# Side-chain swaps in a minibinder against a YbjN domain-containing protein

The starting design is an 87-residue minibinder with no reliably predicted position on its target, a YbjN domain-containing protein from Actinomycetaceae. All structures and binding outcomes described here come from computational prediction, and none has been measured.

Target sequence: MSAPFAVPNDDQTPYPITFDRLLKAFSDKNFQVEQVSEGRVAGAMFDTTPFLIMLDTSNRFITIRAMWAADIPLASSTQQVFAAADSWNREMYFPTVYSMPDEDGNLQVCADFSIDAIAGISNDQLSENIDAGISTGLKAIEYMKQAAEQTLGWTDPRK

Starting binder sequence: YRNDRWTAEEIAIFLYRFIRLLLARGASDEEAFDTLASLARKMIRKPENKTPEELLERIRRLARSPRASPRNSRIFARIYERLAAER

Computed backbone of the complex, before any changes:
């Protein structure tokens, strides 16, 4: 069995992740995040895109999820949305893009950047992966919006 | 990329998109209410928030939006009523 873990005094040595440590990593970047589920989920906005930041209950998997909800009926756009998400997922290591219907059957898109921290994560690794999760999530959402414009005639209401 | 400040507009956008995801993933109405009301309450009470009344008004508009499902509208109306009463 283990003693309480020691926190390294450098930024390169991996050590266990906790939700408080994850939140601190965002705070150290001067990012405003808010807990939306105590000890499990925080929310943030980057470039007007909502993100969730999550740690699973075993303190192993960190997920940075970008979200997009469009007023597009998924039933009539299923093939186009699947093709776009598949195209992204075939070409990109991260994030994983997927879709689901909302309560009204309209398109929801998520882009998940997940990190397995079972062996711990260093401060430098965590900082780099947060940046990558945000930047690639934004690119994946933009890709899906462009695909919707091109294949479904969707017009971004903010443009 | 930029981290957006949590203005009333950004909070309303987040609440609208997040409720749709929560309910689609099987959250109950009470779970969705508790989660979203807690976030909105925190943001109303922040000392840097210069216009807490604007967030309340935007939540009321979400409850009345013709684009919101009846279920979403009821949850936002309940959030509005709770937070307005707490002022």
């Amino acid at each position: 069995m283990s003693a309480p873990f020691a926190v390294p005094n450098d930024d390169q040595t991996p050590y266990p992740i906790t939700f408080d440590r994850l939140l601190k990593a965002f705070s150290d970047k001067n990012f405003q995040v808010e807990q939306v589920s105590e000890g499990r989920v925080a929310g943030a906005m980057f470039d007007t895109t909502p993100f969730l930041i999550m740690l699973d209950t075993s303190n192993r998997f960190i997920t940075i999820r970008a979200m997009w909800a469009a007023d597009i009926p998924l039933a009539s756009s299923t093939q186009q949305v699947f093709a776009a998400a598949d195209s992204w997922n075939r070409e990109m290591y991260f994030p994983t893009v997927y879709s689901m219907p909302d309560e009204d059957g309209n398109l929801q898109v998520c882009a998940d950047f997940s990190i397995d921290a079972i062996a711990g994560i260093s401060n430098d690794q965590l900082s780099e992966n947060i940046d990558a999760g945000i930047s690639t999530g934004l690119k994946a959402i933009e890709y899906m919006k462009q695909a919707a414009e091109q294949t479904l005639g969707w017009t971004d209401p903010r443009k | 990329y930029r981290n957006d400040r949590w203005t009333a507009e950004e909070i309303a956008i987040f609440l609208y998109r997040f409720i749709r995801l929560l309910l689609a993933r099987g959250a109950s109405d009470e779970e969705a209410f508790d989660t979203l009301a807690s976030l909105a309450r925190k943001m109303i009470r922040k000392p840097e928030n210069k216009t807490p009344e604007e967030l309340l008004e935007r939540i009321r508009r979400l409850a009345r939006s013709p684009r919101a499902s009846p279920r979403n509208s009821r949850i936002f109306a309940r959030i509005y009523e709770r937070l307005a009463a707490e002022r």

Each trial alters the current lead, meaning the best design so far, and is compared with it. Swaps always refer to binder residues.

## Helix 1 and outlying positions

Trial 1 makes the swap Y16N in helix 1 and is predicted to stabilize the complex. The binder now takes up a defined position, although Asn16 makes no consistent contact with the target. A large aromatic side chain has given way to a small polar one, but direct contacts do not explain the gain. This variant becomes the current lead.

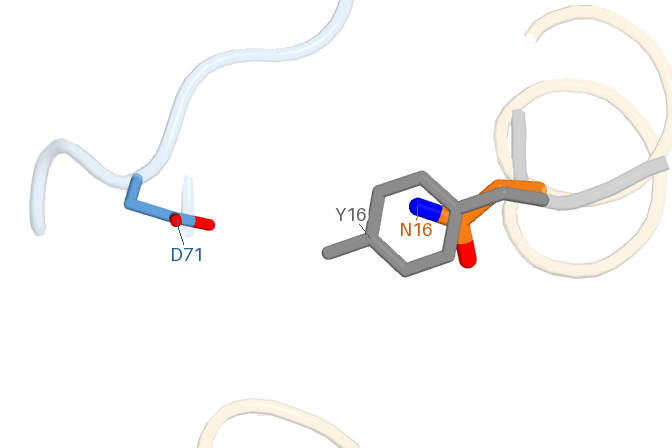
Y16N is shown with target Asp71, with the old side chain in gray, the new one in orange and the target residue in blue. Throughout, dashed lines are the polar contacts of just the one model drawn; only those that persist from model to model count as bonds in the text.

In trial 2, W6F in the N-terminal loop is expected to hurt severely. Trp6 lies against target Gln32, Gly43, Ala44 and Met45 and donates a hydrogen bond to the backbone of Gln32. With Phe6, the binder can no longer be placed reliably. Phenylalanine is smaller and lacks the indole NH, which suggests that an aromatic ring alone is insufficient here. Trp6 stays.

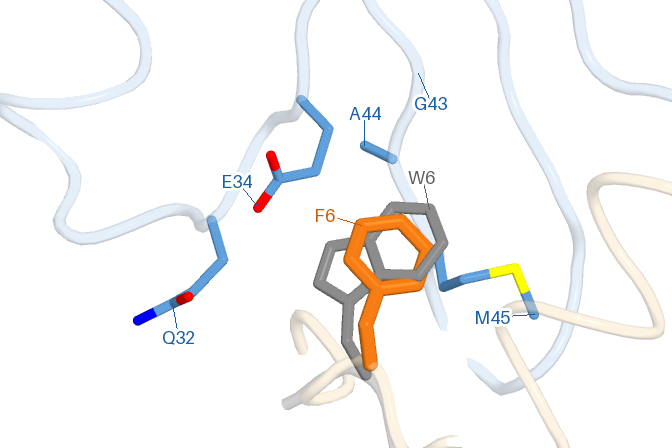
W6F is shown among target Gln32, Glu34, Gly43, Ala44 and Met45.

Trial 3 introduces N72E in helix 4, and predicted affinity falls sharply. Asn72 only grazes target Glu103, yet the Glu72 variant has no settled binding mode. With so little contact to lose, the likelier cause is repulsion between the new carboxylate and the target's acidic loop, which runs from Asp102 to Asp104. The swap is dropped.

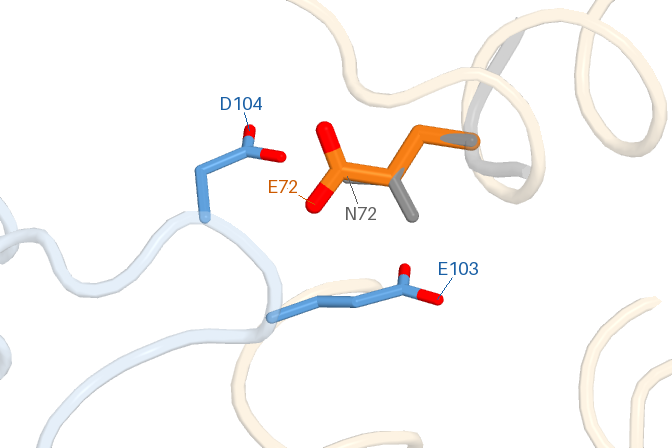
N72E is overlaid on the earlier design's pose, beside target Glu103 and Asp104.

R20M, in trial 4, is predicted to be highly damaging. From helix 1, Arg20 forms salt bridges with target Asp71 and Asp102 and rests against the latter, while its backbone hydrogen-bonds to target Gln108. Methionine offers a long, flexible side chain without a charge, and the binder's placement becomes uncertain. This acidic patch appears to need a positive partner, and the current lead is unchanged.

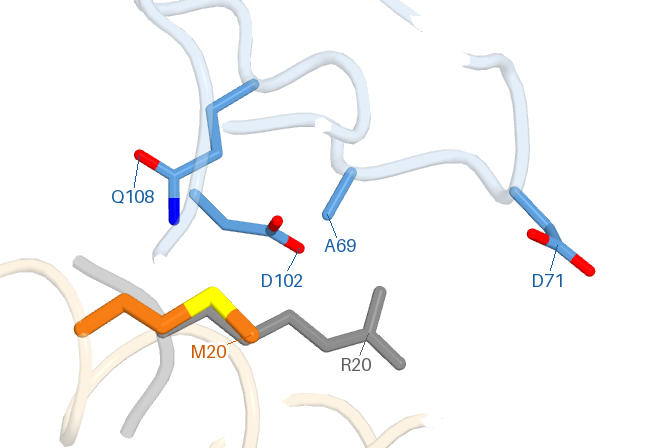
R20M is shown with target Ala69, Asp71, Asp102 and Gln108.

Trial 5 tests R17P, which is predicted to destabilize the complex greatly. Arg17 extends from helix 1 across target Pro50, Trp68 and Ala69, whereas the proline variant finds no dependable position. Proline cannot span that surface and has no amide hydrogen for helical hydrogen bonding, so lost packing and a distorted helix may both contribute. Arg17 is retained.

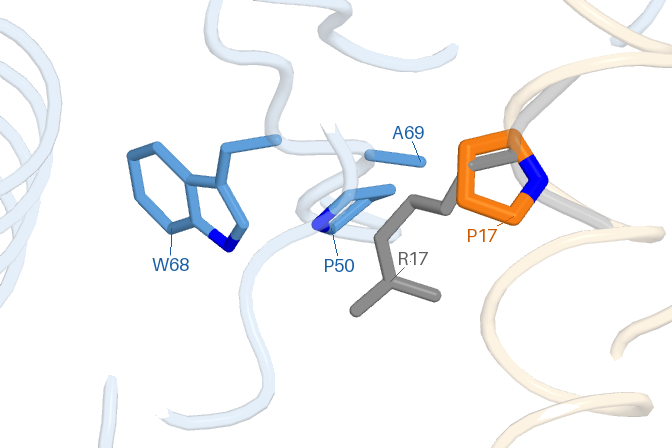
R17P is shown with target Pro50, Trp68 and Ala69.

The F18P variant of trial 6 is expected to be a much weaker binder. Phe18 covers Val36 and Leu52, a hydrophobic patch on the target's strands, and with Pro18 no clear arrangement of the complex emerges. The swap probably uncovers this patch and disturbs the helix that presents the neighboring side chains. It is not carried forward.

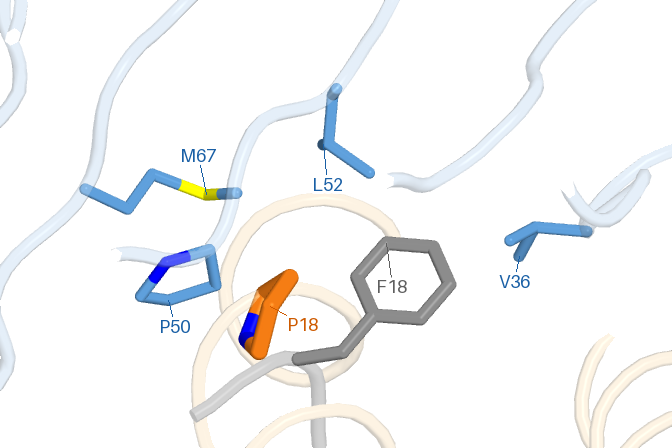
F18P is shown with target Val36, Pro50, Leu52 and Met67.

With R20K in trial 7, predicted affinity rises substantially. Like arginine, Lys20 lies against target Asp102, forms a salt bridge with it and hydrogen-bonds through its backbone to target Gln108. The bridge to target Asp71 disappears, as does one between binder Arg71 and target Glu103. Taken with the methionine result, this points to positive charge near Asp102 as the important feature, although the contacts do not explain why lysine outperforms arginine. R20K joins Y16N in the current lead.

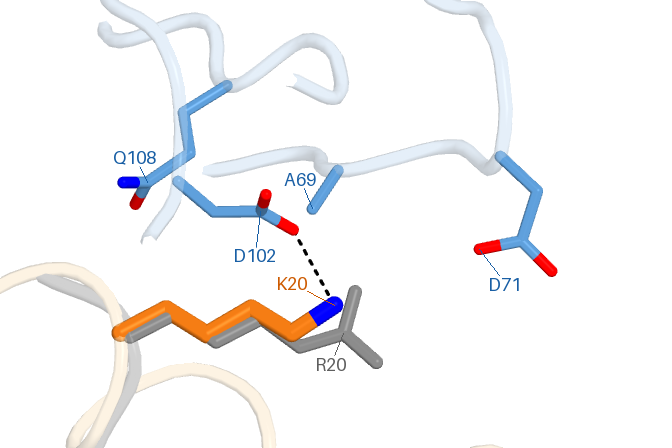
R20K is shown with target Ala69, Asp71, Asp102 and Gln108.

## The target's acidic loop and strand surface

Trial 8 places S69E in a binder loop and is expected to hurt considerably. Ser69 sits against target Glu103 and hydrogen-bonds to it, while the Glu69 variant cannot be positioned with any certainty. A hydroxyl can donate a hydrogen bond to a carboxylate, but another carboxylate normally cannot and brings a like charge. As with N72E, repulsion is a plausible cause. Ser69 is kept.

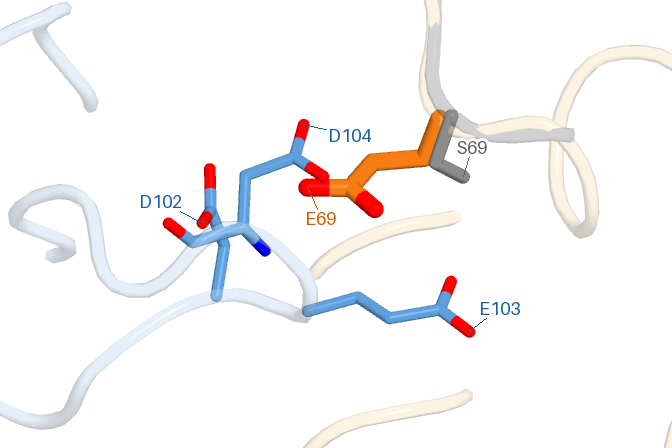
S69E is overlaid on the earlier design's pose, beside target Asp102, Glu103 and Asp104.

In trial 9, F18L is predicted to be advantageous. Leu18 covers target Val36 and Leu52, just as phenylalanine does. Elsewhere, binder Arg5 comes to rest on target Gln32, binder Arg71 regains its salt bridge with target Glu103, and binder Leu39 loses its packing against target Val36. Unlike proline, leucine supports a helix, and its smaller size relative to phenylalanine may let the surrounding interface settle more comfortably. The current lead acquires F18L.

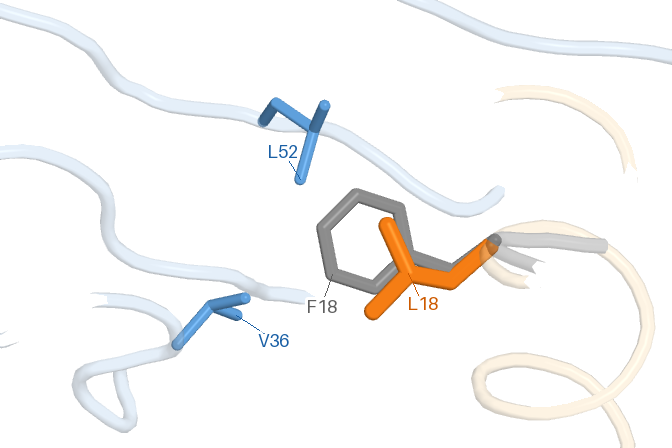
F18L is shown against target Val36 and Leu52.

L21Q, the swap in trial 10, is predicted to be tolerated, with essentially no change. Leu21 in helix 1 contacts target Met67 and Met100, and its backbone hydrogen-bonds to target Gln108. Gln21 keeps only the Met67 contact. Binder Arg5 also leaves target Gln32, and binder Arg17 loses hydrogen bonds to target Gln108 and the backbone of target Trp68. The contacts do not explain why these losses cost so little, but the position seems able to accept a polar residue of similar size. With no gain, Leu21 remains.

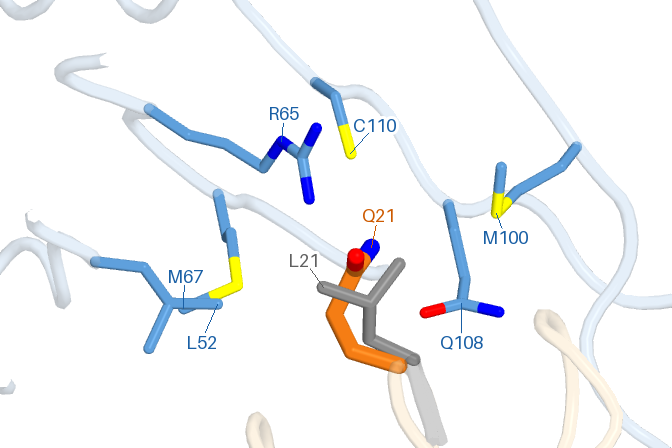
L21Q is shown with nearby target residues, including Met67, Met100 and Gln108.

## Helix 2, the N-terminal loop and helix 1

Trial 11 makes the swap L39R in helix 2, and predicted affinity falls steeply. Leu39 makes only glancing contact with target Glu34, Gln35 and Val36, but with Arg39 the binder loses its defined placement. Although Glu34 offers a possible charge partner, a long, charged side chain may be hard to accommodate beside the nonpolar Val36. The current lead stands.

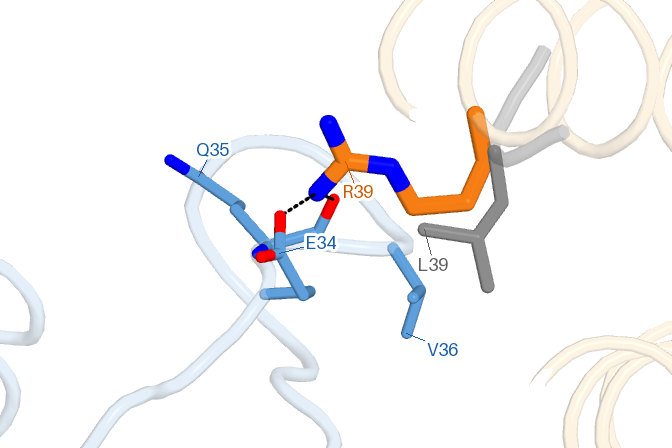
L39R is shown beside target Glu34, Gln35 and Val36.

Trial 12, K42H, is expected to give a weaker binder. Lys42 in helix 2 donates a hydrogen bond to the backbone of target Gln35. His42 bonds to target Glu34 instead, and binder Arg71 no longer rests against target Glu103. The shorter, mostly neutral histidine probably cannot reach the same backbone site, and its new bond does not appear to compensate. Lys42 is retained.

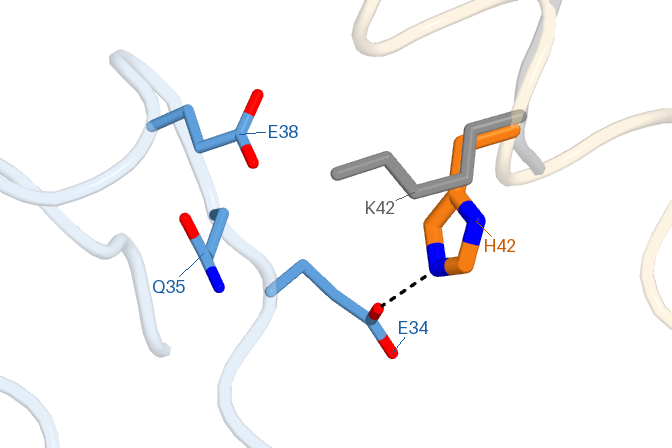
K42H is shown with target Glu34, Gln35 and Glu38.

At the N-terminus, Y1L in trial 13 is predicted to destabilize the complex markedly. Tyr1 nestles among target Phe31 and Phe46 and the target's helical residues Asp131, Ile134, Ser135 and Leu138, hydrogen-bonding to Asp131. Leu1 reaches only Phe31, Phe46 and Ile134. Binder Asp4 also loses its packing and backbone pairing with target Met45 and its hydrogen bond to the backbone of target Asp47, while binder Leu39 gains contact with target Glu34. Tyrosine thus appears both to fill this site and to hold the following loop in place. The swap is discarded.

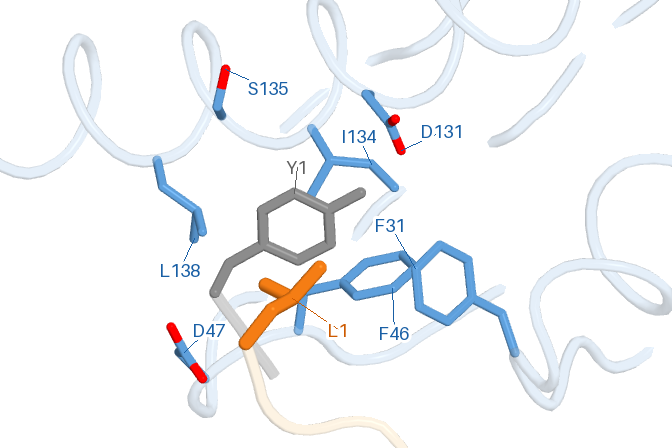
Y1L is shown among target residues including Phe31, Phe46, Asp131, Ile134 and Leu138.

In trial 14, M43R is predicted to be very damaging. Met43 in helix 2 lies against target Glu34, and Arg43 keeps that contact while adding a salt bridge. Binder Leu39 also gains contact with Glu34, but binder Arg71 loses its bridge to target Glu103. These changes do not readily explain so large a setback. One possibility is that the new ion pair fails to repay the cost of removing water from its charges. Met43 stays.

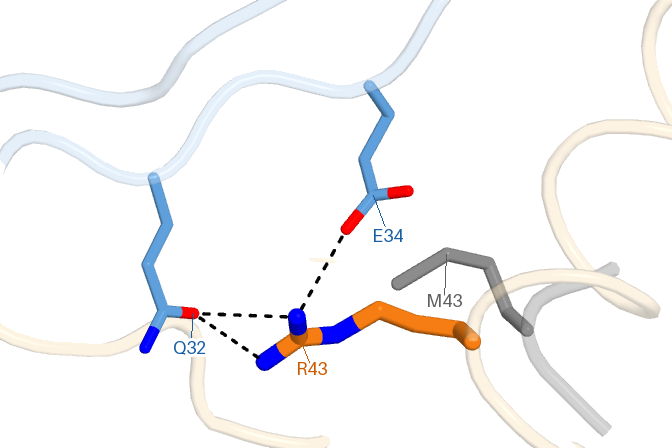
M43R is shown with target Gln32 and Glu34.

Trial 15 tests W6E, which is expected to hurt badly. In the current lead, Trp6 spreads over target Gln32, Glu34, Gly43, Ala44 and Met45, and its backbone hydrogen-bonds to Gln32. The Glu6 variant has no well-defined binding mode. Glutamate removes the broad ring and may be repelled by target Glu34. Since phenylalanine also fares poorly, the size and shape of the indole seem important, and Trp6 is again kept.

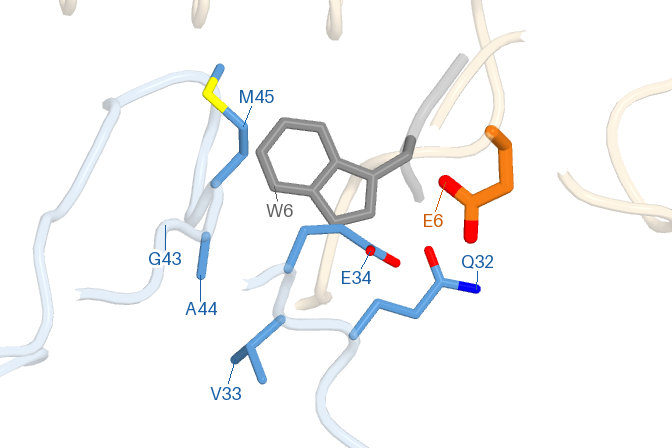
W6E is overlaid on the earlier design's pose, with target residues including Gln32, Glu34, Gly43 and Met45.

With L21Y in trial 16, predicted affinity falls. Like leucine, Tyr21 contacts target Met67 and hydrogen-bonds through its backbone to target Gln108. It gives up target Met100, reaches target Leu52, Arg65 and Cys110, and forms a hydrogen bond with Arg65. Because glutamine also loses Met100 without penalty, the bulk of the ring is a likelier cause than that lost contact. Despite its wider reach, Tyr21 is not adopted.

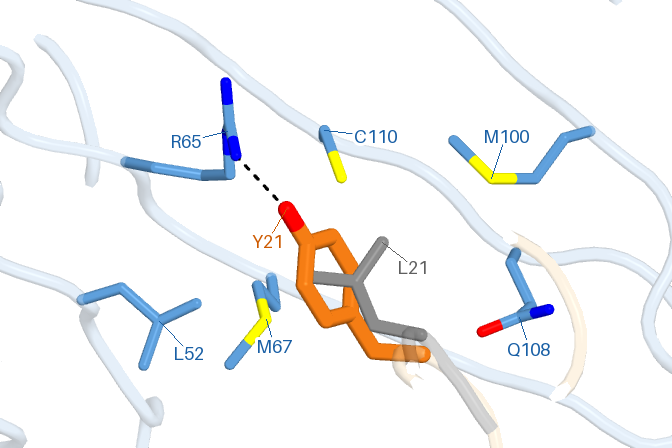
L21Y is shown with target Leu52, Arg65, Met67, Met100, Gln108 and Cys110.

Trial 17 combines swaps in helices 1 and 2, E10N/L39F, and is expected to help. Asn10 rests on target Met45 as Glu10 does, but without the negative charge. Where Leu39 only brushes target Glu34, Gln35 and Val36, Phe39 lies firmly against them. A neutral ring may suit this strand better than either leucine or arginine, but neither swap is tested alone, so the gain belongs to the pair. Both are carried forward.

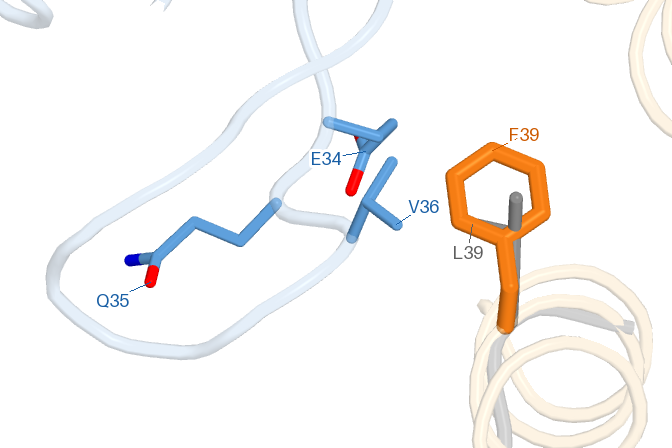
L39F is shown beside target Glu34, Gln35 and Val36.

## The interface as a whole

The best design overall is that of trial 17, which carries E10N/Y16N/F18L/R20K/L39F. It has a confidently predicted interface and is expected to be a much stronger binder than the starting design.

Final binder sequence: YRNDRWTAENIAIFLNRLIKLLLARGASDEEAFDTLASFARKMIRKPENKTPEELLERIRRLARSPRASPRNSRIFARIYERLAAER

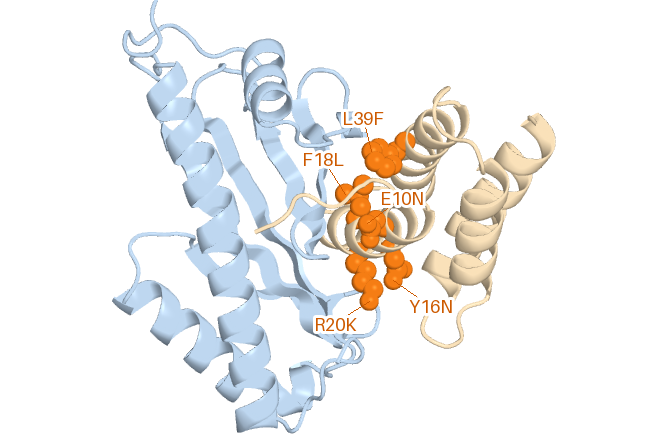
The final complex is shown with the target in pale blue, the binder in pale orange and the side chains that differ from the start as orange spheres.

The predictions favor a binder whose N-terminal loop is anchored by large aromatic side chains that can also form hydrogen bonds. Binder Tyr1 fills the site bounded by target Phe31, Phe46 and Asp131, and binder Trp6 covers target Gln32 and Gly43 through Met45. Between these anchors, binder Arg2 and Asp4 pair with the target backbone.

Along the binder's helix 1, the favored pattern is Phe14 and Leu18 over target Val36 and Leu52, a long Arg17 across target Pro50 and Trp68, and a positive residue at position 20, preferably lysine, beside target Asp102. Asparagine is preferred to tyrosine at position 16, and position 21 suits a medium-sized leucine or glutamine. On helix 2, the predictions favor Lys42 and a neutral Met43 along the target strand from Glu34 to Val36, with Phe39 supported only in combination with Asn10. Near target Glu103, they favor the small, neutral, polar side chains of binder Ser69 and Asn72.

The predictions argue against proline within helix 1, smaller residues at binder positions 1 and 6, loss of the charge at 20, tyrosine at 21, histidine at 42, and acidic residues facing the target's acidic loop. They also disfavor arginine at binder positions 39 and 43, even with target Glu34 nearby as a charge partner.